The target was a bacterial DUF1203 domain-containing protein. Its binding site comprised several β-strands and adjoining loops, presenting hydrophobic side chains and exposed backbone among polar and charged groups.

Target sequence: MTYQISGLKADAFTHLYGQNERYLKQHGVMRLKVENAPGYPDRISLRDIPAGETALLINHLYQPARTPYYGSHAIYLWEHCTQQGIYINALPPVMTHRLLSLRGFDVQDLLIQADVCEGKAADEMITHFFSHPTVRYIQVHNARQGCYSCRVDRCE

Starting minibinder, 65 residues: SPYFTEESLFKIAQELAKKHPVLKEAAEEYEKKPGGDAADLVKMIFRAAKNDPAAKKAFLKAIKQ

Co-folded model of the target and the binder:
């Protein structure tokens, strides 16, 4: 079976790039200098932001569906990143070294399957989730901090 | 490489569309969408090829290089 792991589309965030601190504060956004890598996973490219680079910390509505699972969380973005990460039957770098919470949703956006795995085992866990035909997509969170990471879709 | 951009995926789809007409329709539909999204392009390709095993196999081969 074939699955896709996708980062967020940069277009939703480019209005925050290069703005002054007053503008960012008005949007509830914090800017940070990344001092160590890994530690600041970018949700657009799905790569860890390198040391010396700038991150934006924002509140992102990762589950906008009108169900009890409606939800947002703080996420990091690599400032000025424009390249959405697309991984097909492959794990993005942000996943492989982290403990993950996988959350499988049906067509009604209801949570019907959930589990925790080491990032290096995520391929097998994704395949297992999609062995259940009612699981339409997976939302991946970093298990320790609970923050949204990325979305996994069936390709077939 | 398992990493793709919108541009690289679209070029693959266009090249394969020369031999696989269903992929031409997917590429044309994608170009009409405002604010293109690379994740949407992949979904559109697989949807278009769902009943065309040759097109699906060709795309899977192209993305595994």
């Amino acid at each position: 079976m074939t699955y896709q792991i996708s980062g967020l589309k940069a277009d939703a965030f480019t209005h925050l790039y290069g703005q002054n601190e007053r503008y960012l504060k008005q949007h509830g956004v914090m800017r940070l200098k990344v001092e160590n890598a890994p530690g600041y996973p970018d949700r657009i490219s799905l790569r860890d932001i390198p040391a010396g680079e700038t991150a934006l910390l924002i509140n992102h509505l990762y589950q906008p569906a009108r169900t009890p699972y409606y939800g947002s969380h703080a996420i990091y973005l690599w400032e000025h990143c424009t390249q959405q990460g697309i991984y097909i039957n492959a794990l993005p770098p942000v996943m492989t070294h982290r403990l993950l919470s996988l959350r499988g949703f049906d067509v009604q956006d209801l949570l019907i399957q959930a589990d925790v795995c080491e990032g290096k085992a995520a391929d097998e866990m994704i395949t297992h989730f999609f062995s259940h035909p009612t699981v339409r997509y997976i939302q991946v969170h970093n298990a320790r901090q609970g923050c949204y990471s990325c979305r996994v879709d069936r390709c077939e | 490489s398992p990493y793709f951009t919108e541009e690289s995926l679209f070029k693959i789809a266009q090249e394969l569309a020369k031999k696989h007409p269903v992929l031409k329709e997917a590429a044309e539909e994608y170009e009409k969408k405002p604010g293109g999204d690379a994740a949407d392009l992949v979904k559109m390709i697989f949807r278009a090829a769902k009943n065309d095993p040759a097109a699906k196999k060709a795309f899977l081969k192209a993305i595994k290089q």

In the starting model, the binder's N-terminal loop lay along target residues Gln83 to Ala90. Binder Leu9 and Ala38 rested against target Ile86, and binder Phe4, Val42 and Ile63 against target Ile88. The loop containing binder Asp37 faced target Lys9 and Gln84, while binder Phe46 met target Thr2 and Cys155. All structures and effects on binding were computed estimates, and none was measured. Each candidate was made from the current lead and compared with it.

Introducing Leu60Asn into the binder left its predicted affinity about the same. In helix 4, both side chains only grazed target Thr2, which may explain why a polar amide could stand in for leucine. Backbone hydrogen bonds from binder Gly36 to target Lys9 and from binder Ala38 to target Gln84 disappeared without evident cost. The starting design remained the lead.

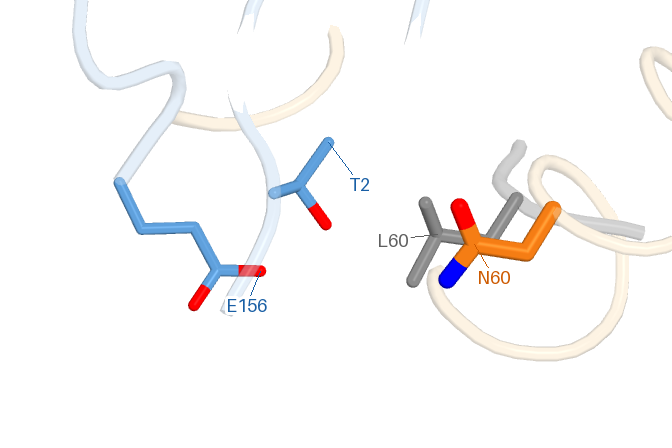
Leu60Asn, with the old side chain in gray, the new one in orange, and target Thr2 and Glu156 in blue. In every panel, a dashed line is a polar contact in that particular model; the discussion ignores those that don't recur across predictions.

The Pro2Phe variant was predicted to be a roughly equivalent binder. Proline in the N-terminal loop had rested on target Ala90, whereas phenylalanine lay against target Tyr87, so one nonpolar contact may have compensated for the other. The backbones of binder Gly36 and Ala39 lost hydrogen bonds to target Lys9 and Gln4, respectively. The replacement was not kept.

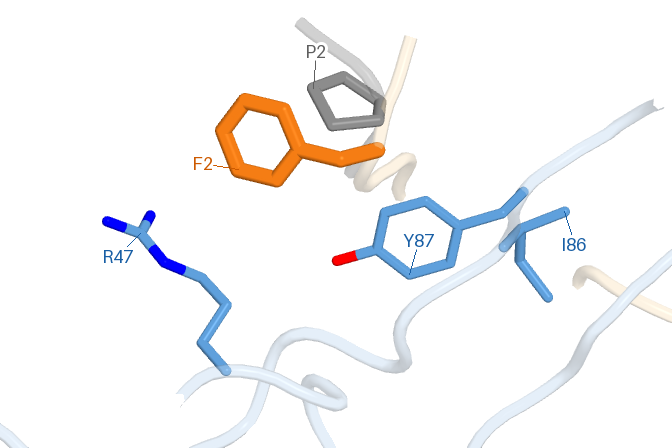
Pro2Phe with target Arg47, Ile86 and Tyr87, the old binder superimposed on the new pose.

In the Phe46Asn variant, modelled recognition of the target was far poorer. Phenylalanine had extended from helix 3 to target Thr2 and Cys155, but with asparagine the binder could not be placed reliably. A small polar amide presumably could not cover the surface occupied by the ring, and the lead was unchanged.

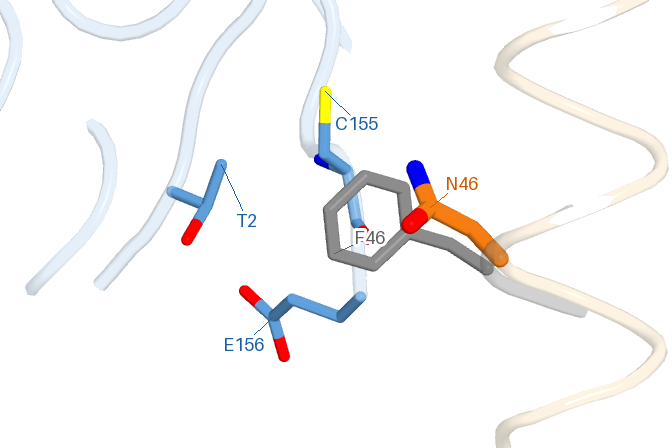
Phe46Asn with target Thr2, Cys155 and Glu156.

Introducing Lys64Asn raised the predicted affinity. Neither residue at this helix 4 position held a consistent target contact, so local interactions did not explain the gain. The new contacts appeared in the N-terminal loop, where binder Pro2 and Phe4 formed main-chain hydrogen bonds with target Ile86 and Gln84, respectively, and binder Tyr3 reached target Gln83. This candidate became the current lead.

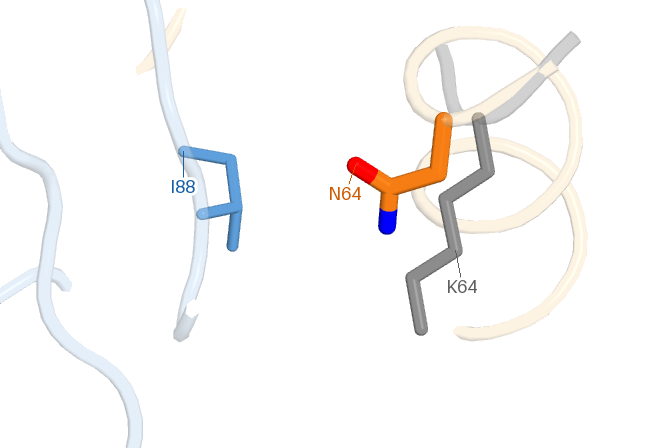
Lys64Asn with target Ile88, the old binder superimposed on the new pose.

For Ile63Glu, the computed verdict was an impaired binder. Glutamate in helix 4 still lay against target Ile88, but a carboxylate is costly to desolvate and probably suited that hydrophobic partner less well than isoleucine. Binder Pro2 also lost its contacts with target Ile86 and Tyr87, while binder Phe4 regained its main-chain bond to target Ile86. Isoleucine was retained.

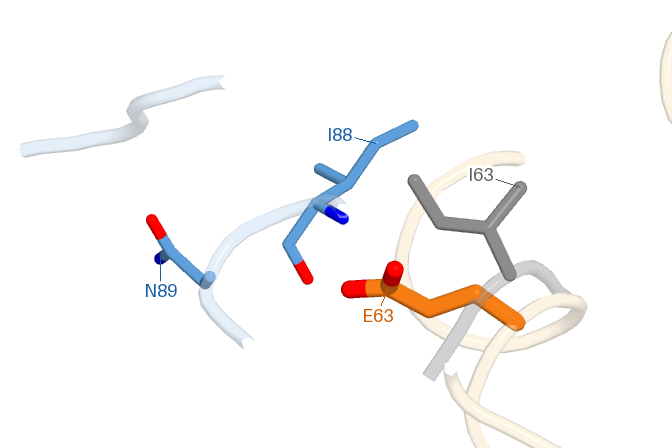
Ile63Glu with target Ile88 and Asn89, the old binder superimposed on the new pose.

In the Pro2Leu variant, predicted recognition was much poorer. Proline had contacted target Tyr87 and made a main-chain hydrogen bond with target Ile86, whereas leucine touched target Ala90 instead. Binder Asp37 also lost its hydrogen bond to target Gln84. Proline's rigidity may have helped arrange the loop in this lead, although the earlier tolerance of phenylalanine argued against a strict requirement. The candidate was set aside.

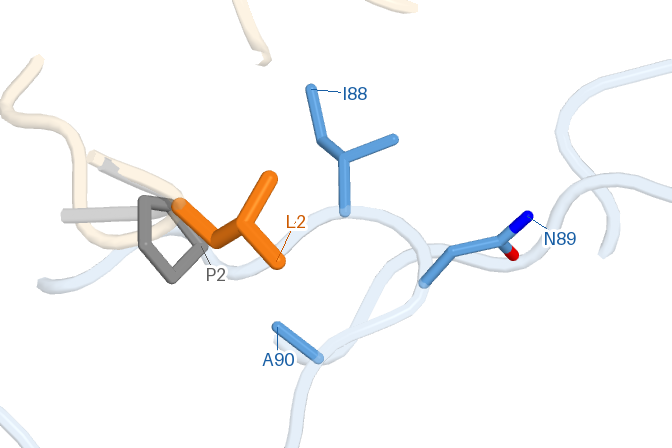
Pro2Leu with target Ile88, Asn89 and Ala90, the old binder superimposed on the new pose.

Introducing Tyr3Asp lowered the predicted affinity. This loop tyrosine had contacted target Ser45, Arg47, Gln83 and Tyr87, hydrogen bonding to the last. Aspartate kept a bond to target Tyr87 and formed a salt bridge with target Arg47, but binder Pro2 and Phe4 lost their main-chain bonds to the target. The charge pair apparently did not compensate for the ring's broad packing, and tyrosine stayed.

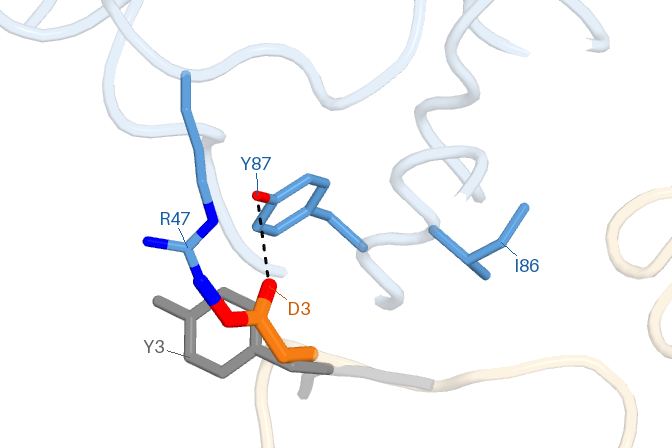
Tyr3Asp with target Arg47, Ile86 and Tyr87, the old binder superimposed on the new pose.

The Asp37Leu variant was predicted to be a severely impaired binder. Aspartate, in the loop before helix 3, had lain against target Lys9 and hydrogen bonded to target Gln84. With leucine, no dependable binding arrangement emerged, plausibly because its side chain could neither accept that bond nor complement the lysine's charge. The lead was unchanged.

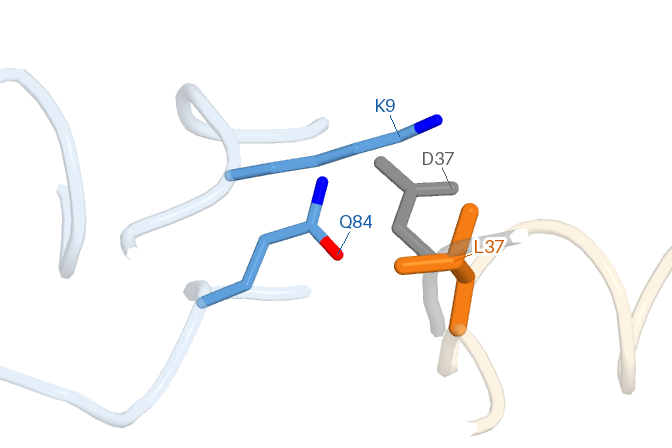
Asp37Leu with target Lys9 and Gln84.

In the Phe4Gln variant, modelled recognition was better. Both side chains lay against target Ile86, but the main-chain hydrogen bond of this loop position moved from target Gln84 to Ile86, and binder Pro2 gave up its own bond there. Binder Leu9 regained contact with target Ile86, and binder Thr5 with target Gln83. Binder Tyr3 exchanged its hydrogen bond to target Tyr87 for one to the backbone of target Gln83. Backbone pairing thus seemed to matter more here than an aromatic ring. The current lead became Phe4Gln+Lys64Asn.

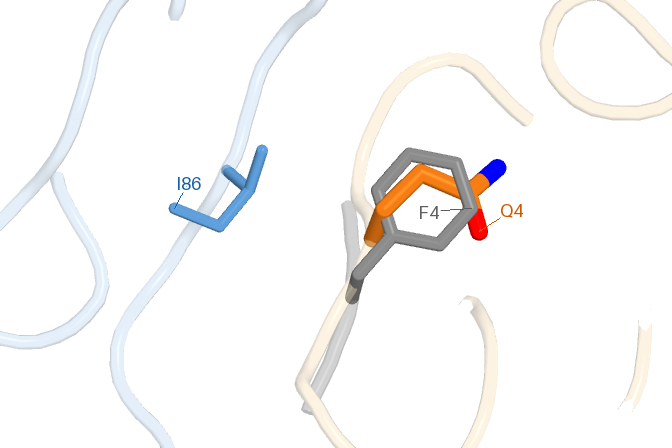
Phe4Gln with target Ile86, the old binder superimposed on the new pose.

Introducing Val42Ala reduced the predicted affinity. Valine in helix 3 had fitted against target Gln4 and Ile88, whereas alanine scarcely reached these residues or target Ile86, probably leaving the interface underfilled. Gains elsewhere, including a salt bridge between binder Asp37 and target Lys9, did not offset the change. Valine was retained.

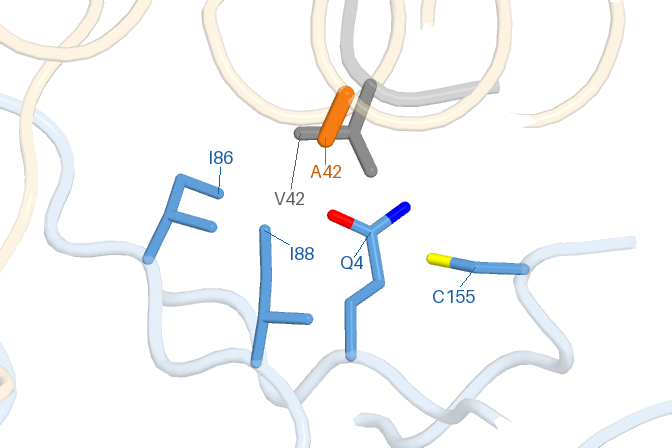
Val42Ala with target Gln4, Ile86, Ile88 and Cys155.

For Ile63Pro, the computed verdict was a greatly impaired binder. Proline preserved little of isoleucine's contact with target Ile88 and, lacking an amide hydrogen, may also have disturbed the end of helix 4. Binder Gln4 lost its packing against target Ile86, and binder Gly35 its hydrogen bond to target Lys9. The replacement was not kept.

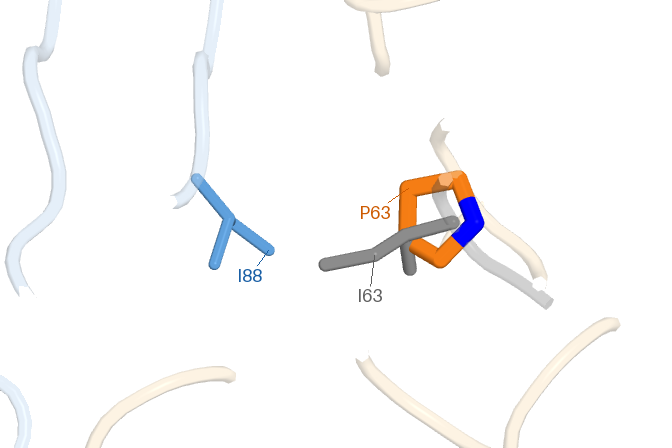
Ile63Pro with target Ile88.

In the Leu9Tyr variant, predicted recognition was far poorer. Leucine in helix 1 had made an aliphatic contact with target Ile86, and with tyrosine the binder's placement became uncertain. The larger, rigid ring and its hydroxyl may not have fitted the available space. Leucine stayed in the lead.

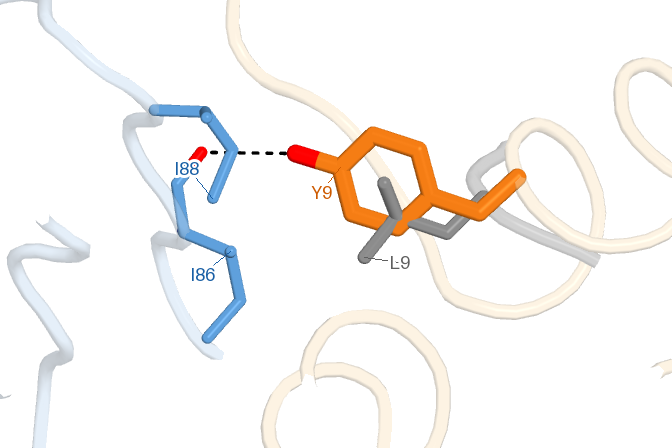
Leu9Tyr with target Ile86 and Ile88.

Introducing Phe46Ser sharply lowered the predicted affinity. The ring that had covered target Thr2 and Cys155 was removed, and no reliable complex was obtained. As with asparagine, a small polar side chain appeared unable to supply the packing needed here, and the candidate was set aside.

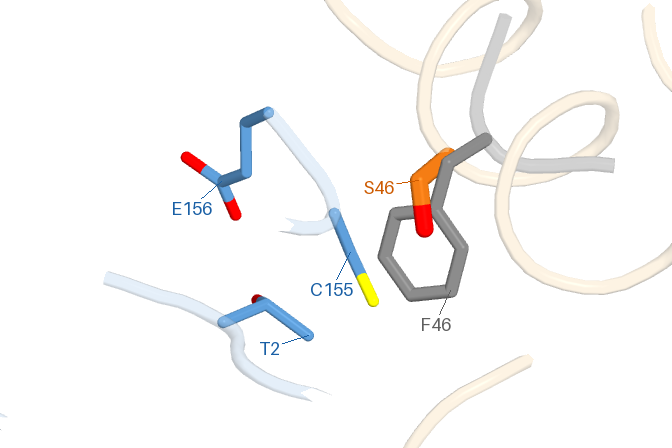
Phe46Ser with target Thr2, Cys155 and Glu156.

The Phe46Met variant was predicted to be a severely impaired binder. Methionine preserved the contacts with target Thr2 and Cys155, although binder Gly35 lost its backbone hydrogen bond to target Lys9. Hydrophobicity alone therefore seemed insufficient, perhaps because a flexible chain could not reproduce the flat face of the ring. Phenylalanine was retained.

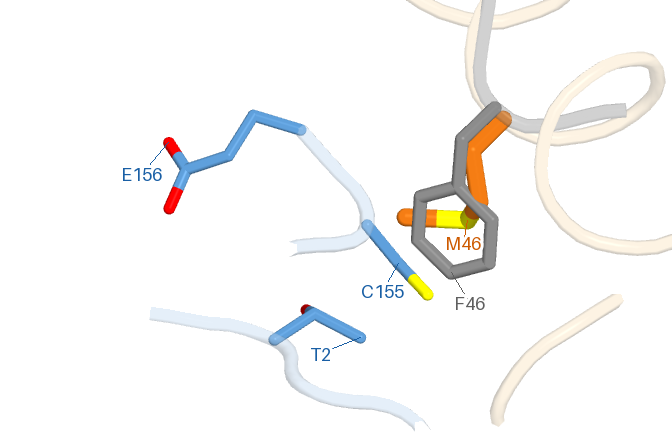
Phe46Met with target Thr2, Cys155 and Glu156.

In the Gly36Leu variant, modelled recognition was better. Glycine and leucine alike only brushed target Lys9 from the loop before helix 3, and no contact changed elsewhere, so the interface offered no explanation for the gain. The replacement was carried forward, making Phe4Gln+Gly36Leu+Lys64Asn the current lead.

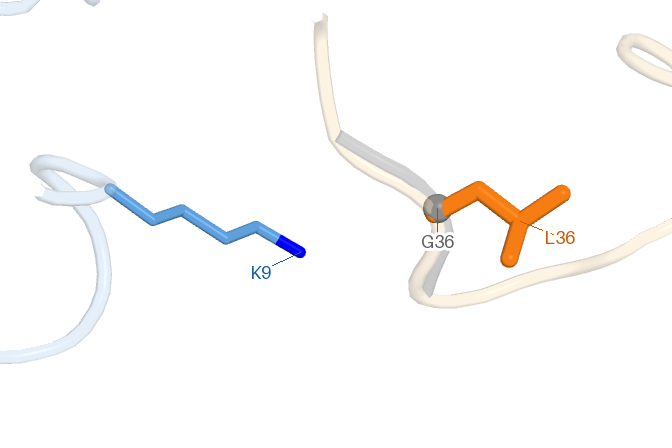
Gly36Leu with target Lys9.

Introducing Thr5Tyr greatly reduced the predicted affinity. Both residues lay against target Gln83, and the contacts did not account for the loss. One possibility was that the small, β-branched threonine supported a loop conformation that tyrosine did not. The lead was unchanged.

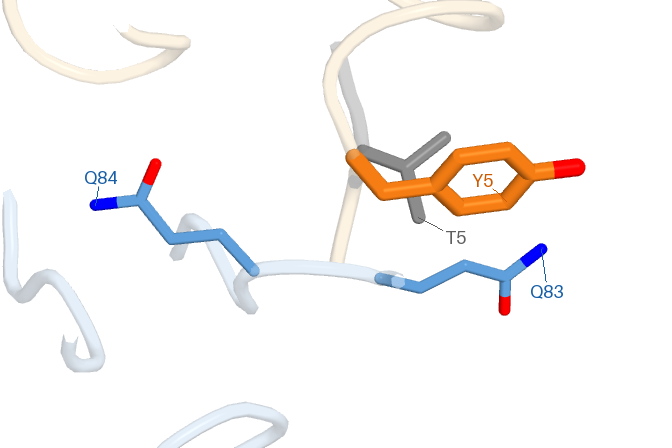
Thr5Tyr with target Gln83 and Gln84.

For Phe46Met, now made in the lead containing Leu36, the computed verdict was again a severely impaired binder. Methionine touched target Thr2 and Cys155 as phenylalanine had, this time with no contact lost elsewhere. The repeat suggested that the missing ring, more than the earlier loss of the binder Gly35 bond, underlay the penalty. The replacement was not kept.

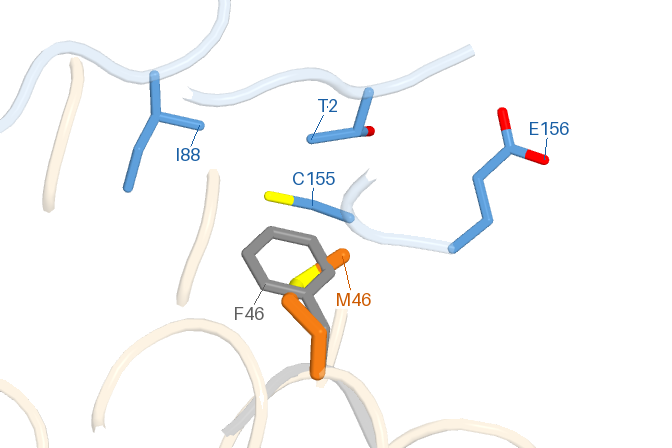
Phe46Met with target Thr2, Ile88, Cys155 and Glu156.

In the Ile63Val variant, predicted recognition was better. Valine, one carbon smaller, maintained the hydrophobic contact with target Ile88. Binder Phe46 now reached that residue too, and binder Asn64 hydrogen bonded to its backbone, suggesting that the smaller side chain let its neighbours settle closer. Binder Pro2 gained contact with target Tyr87, while binder Tyr3 left target Ser45. This candidate became the current lead.

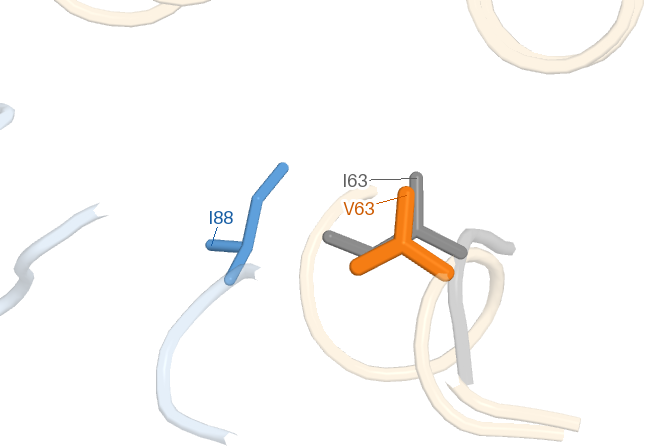
Ile63Val with target Ile88.

The best design overall was Phe4Gln+Gly36Leu+Ile63Val+Lys64Asn. It was predicted to be a far better binder than the starting design, and its interface was modelled with confidence.

Final sequence: SPYQTEESLFKIAQELAKKHPVLKEAAEEYEKKPGLDAADLVKMIFRAAKNDPAAKKAFLKAVNQ

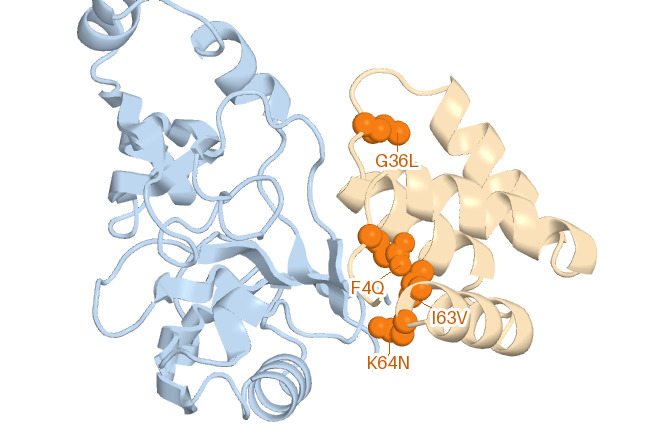
The whole final complex, with the target in pale blue, the binder in pale orange, and the side chains of Phe4Gln+Gly36Leu+Ile63Val+Lys64Asn as orange spheres.

Taken together, the predictions favored closely fitted nonpolar side chains around target Ile86 and Ile88: leucine at binder position 9, valine at 42, and valine over isoleucine at 63. Binder position 46 appeared to need phenylalanine's ring against target Thr2 and Cys155, since asparagine, serine and even methionine fared far worse. Along the target strand, the models favored an N-terminal binder loop with proline at 2 (phenylalanine was tolerated in the starting design), tyrosine at 3 against target Arg47 and Tyr87, glutamine at 4 paired through its backbone with target Ile86, and compact threonine at 5. They also favored aspartate at binder position 37, a hydrogen-bond acceptor beside target Lys9 and Gln84. Binder Leu36 and Asn64 were preferred for less evident reasons, and position 60 accepted a polar residue.

The predictions argued against removing the binder's rings at 3 or 46, placing a bulky tyrosine at 5 or 9, shrinking position 42, using leucine at 2 or 37, and setting a negative charge or proline at 63, opposite target Ile88.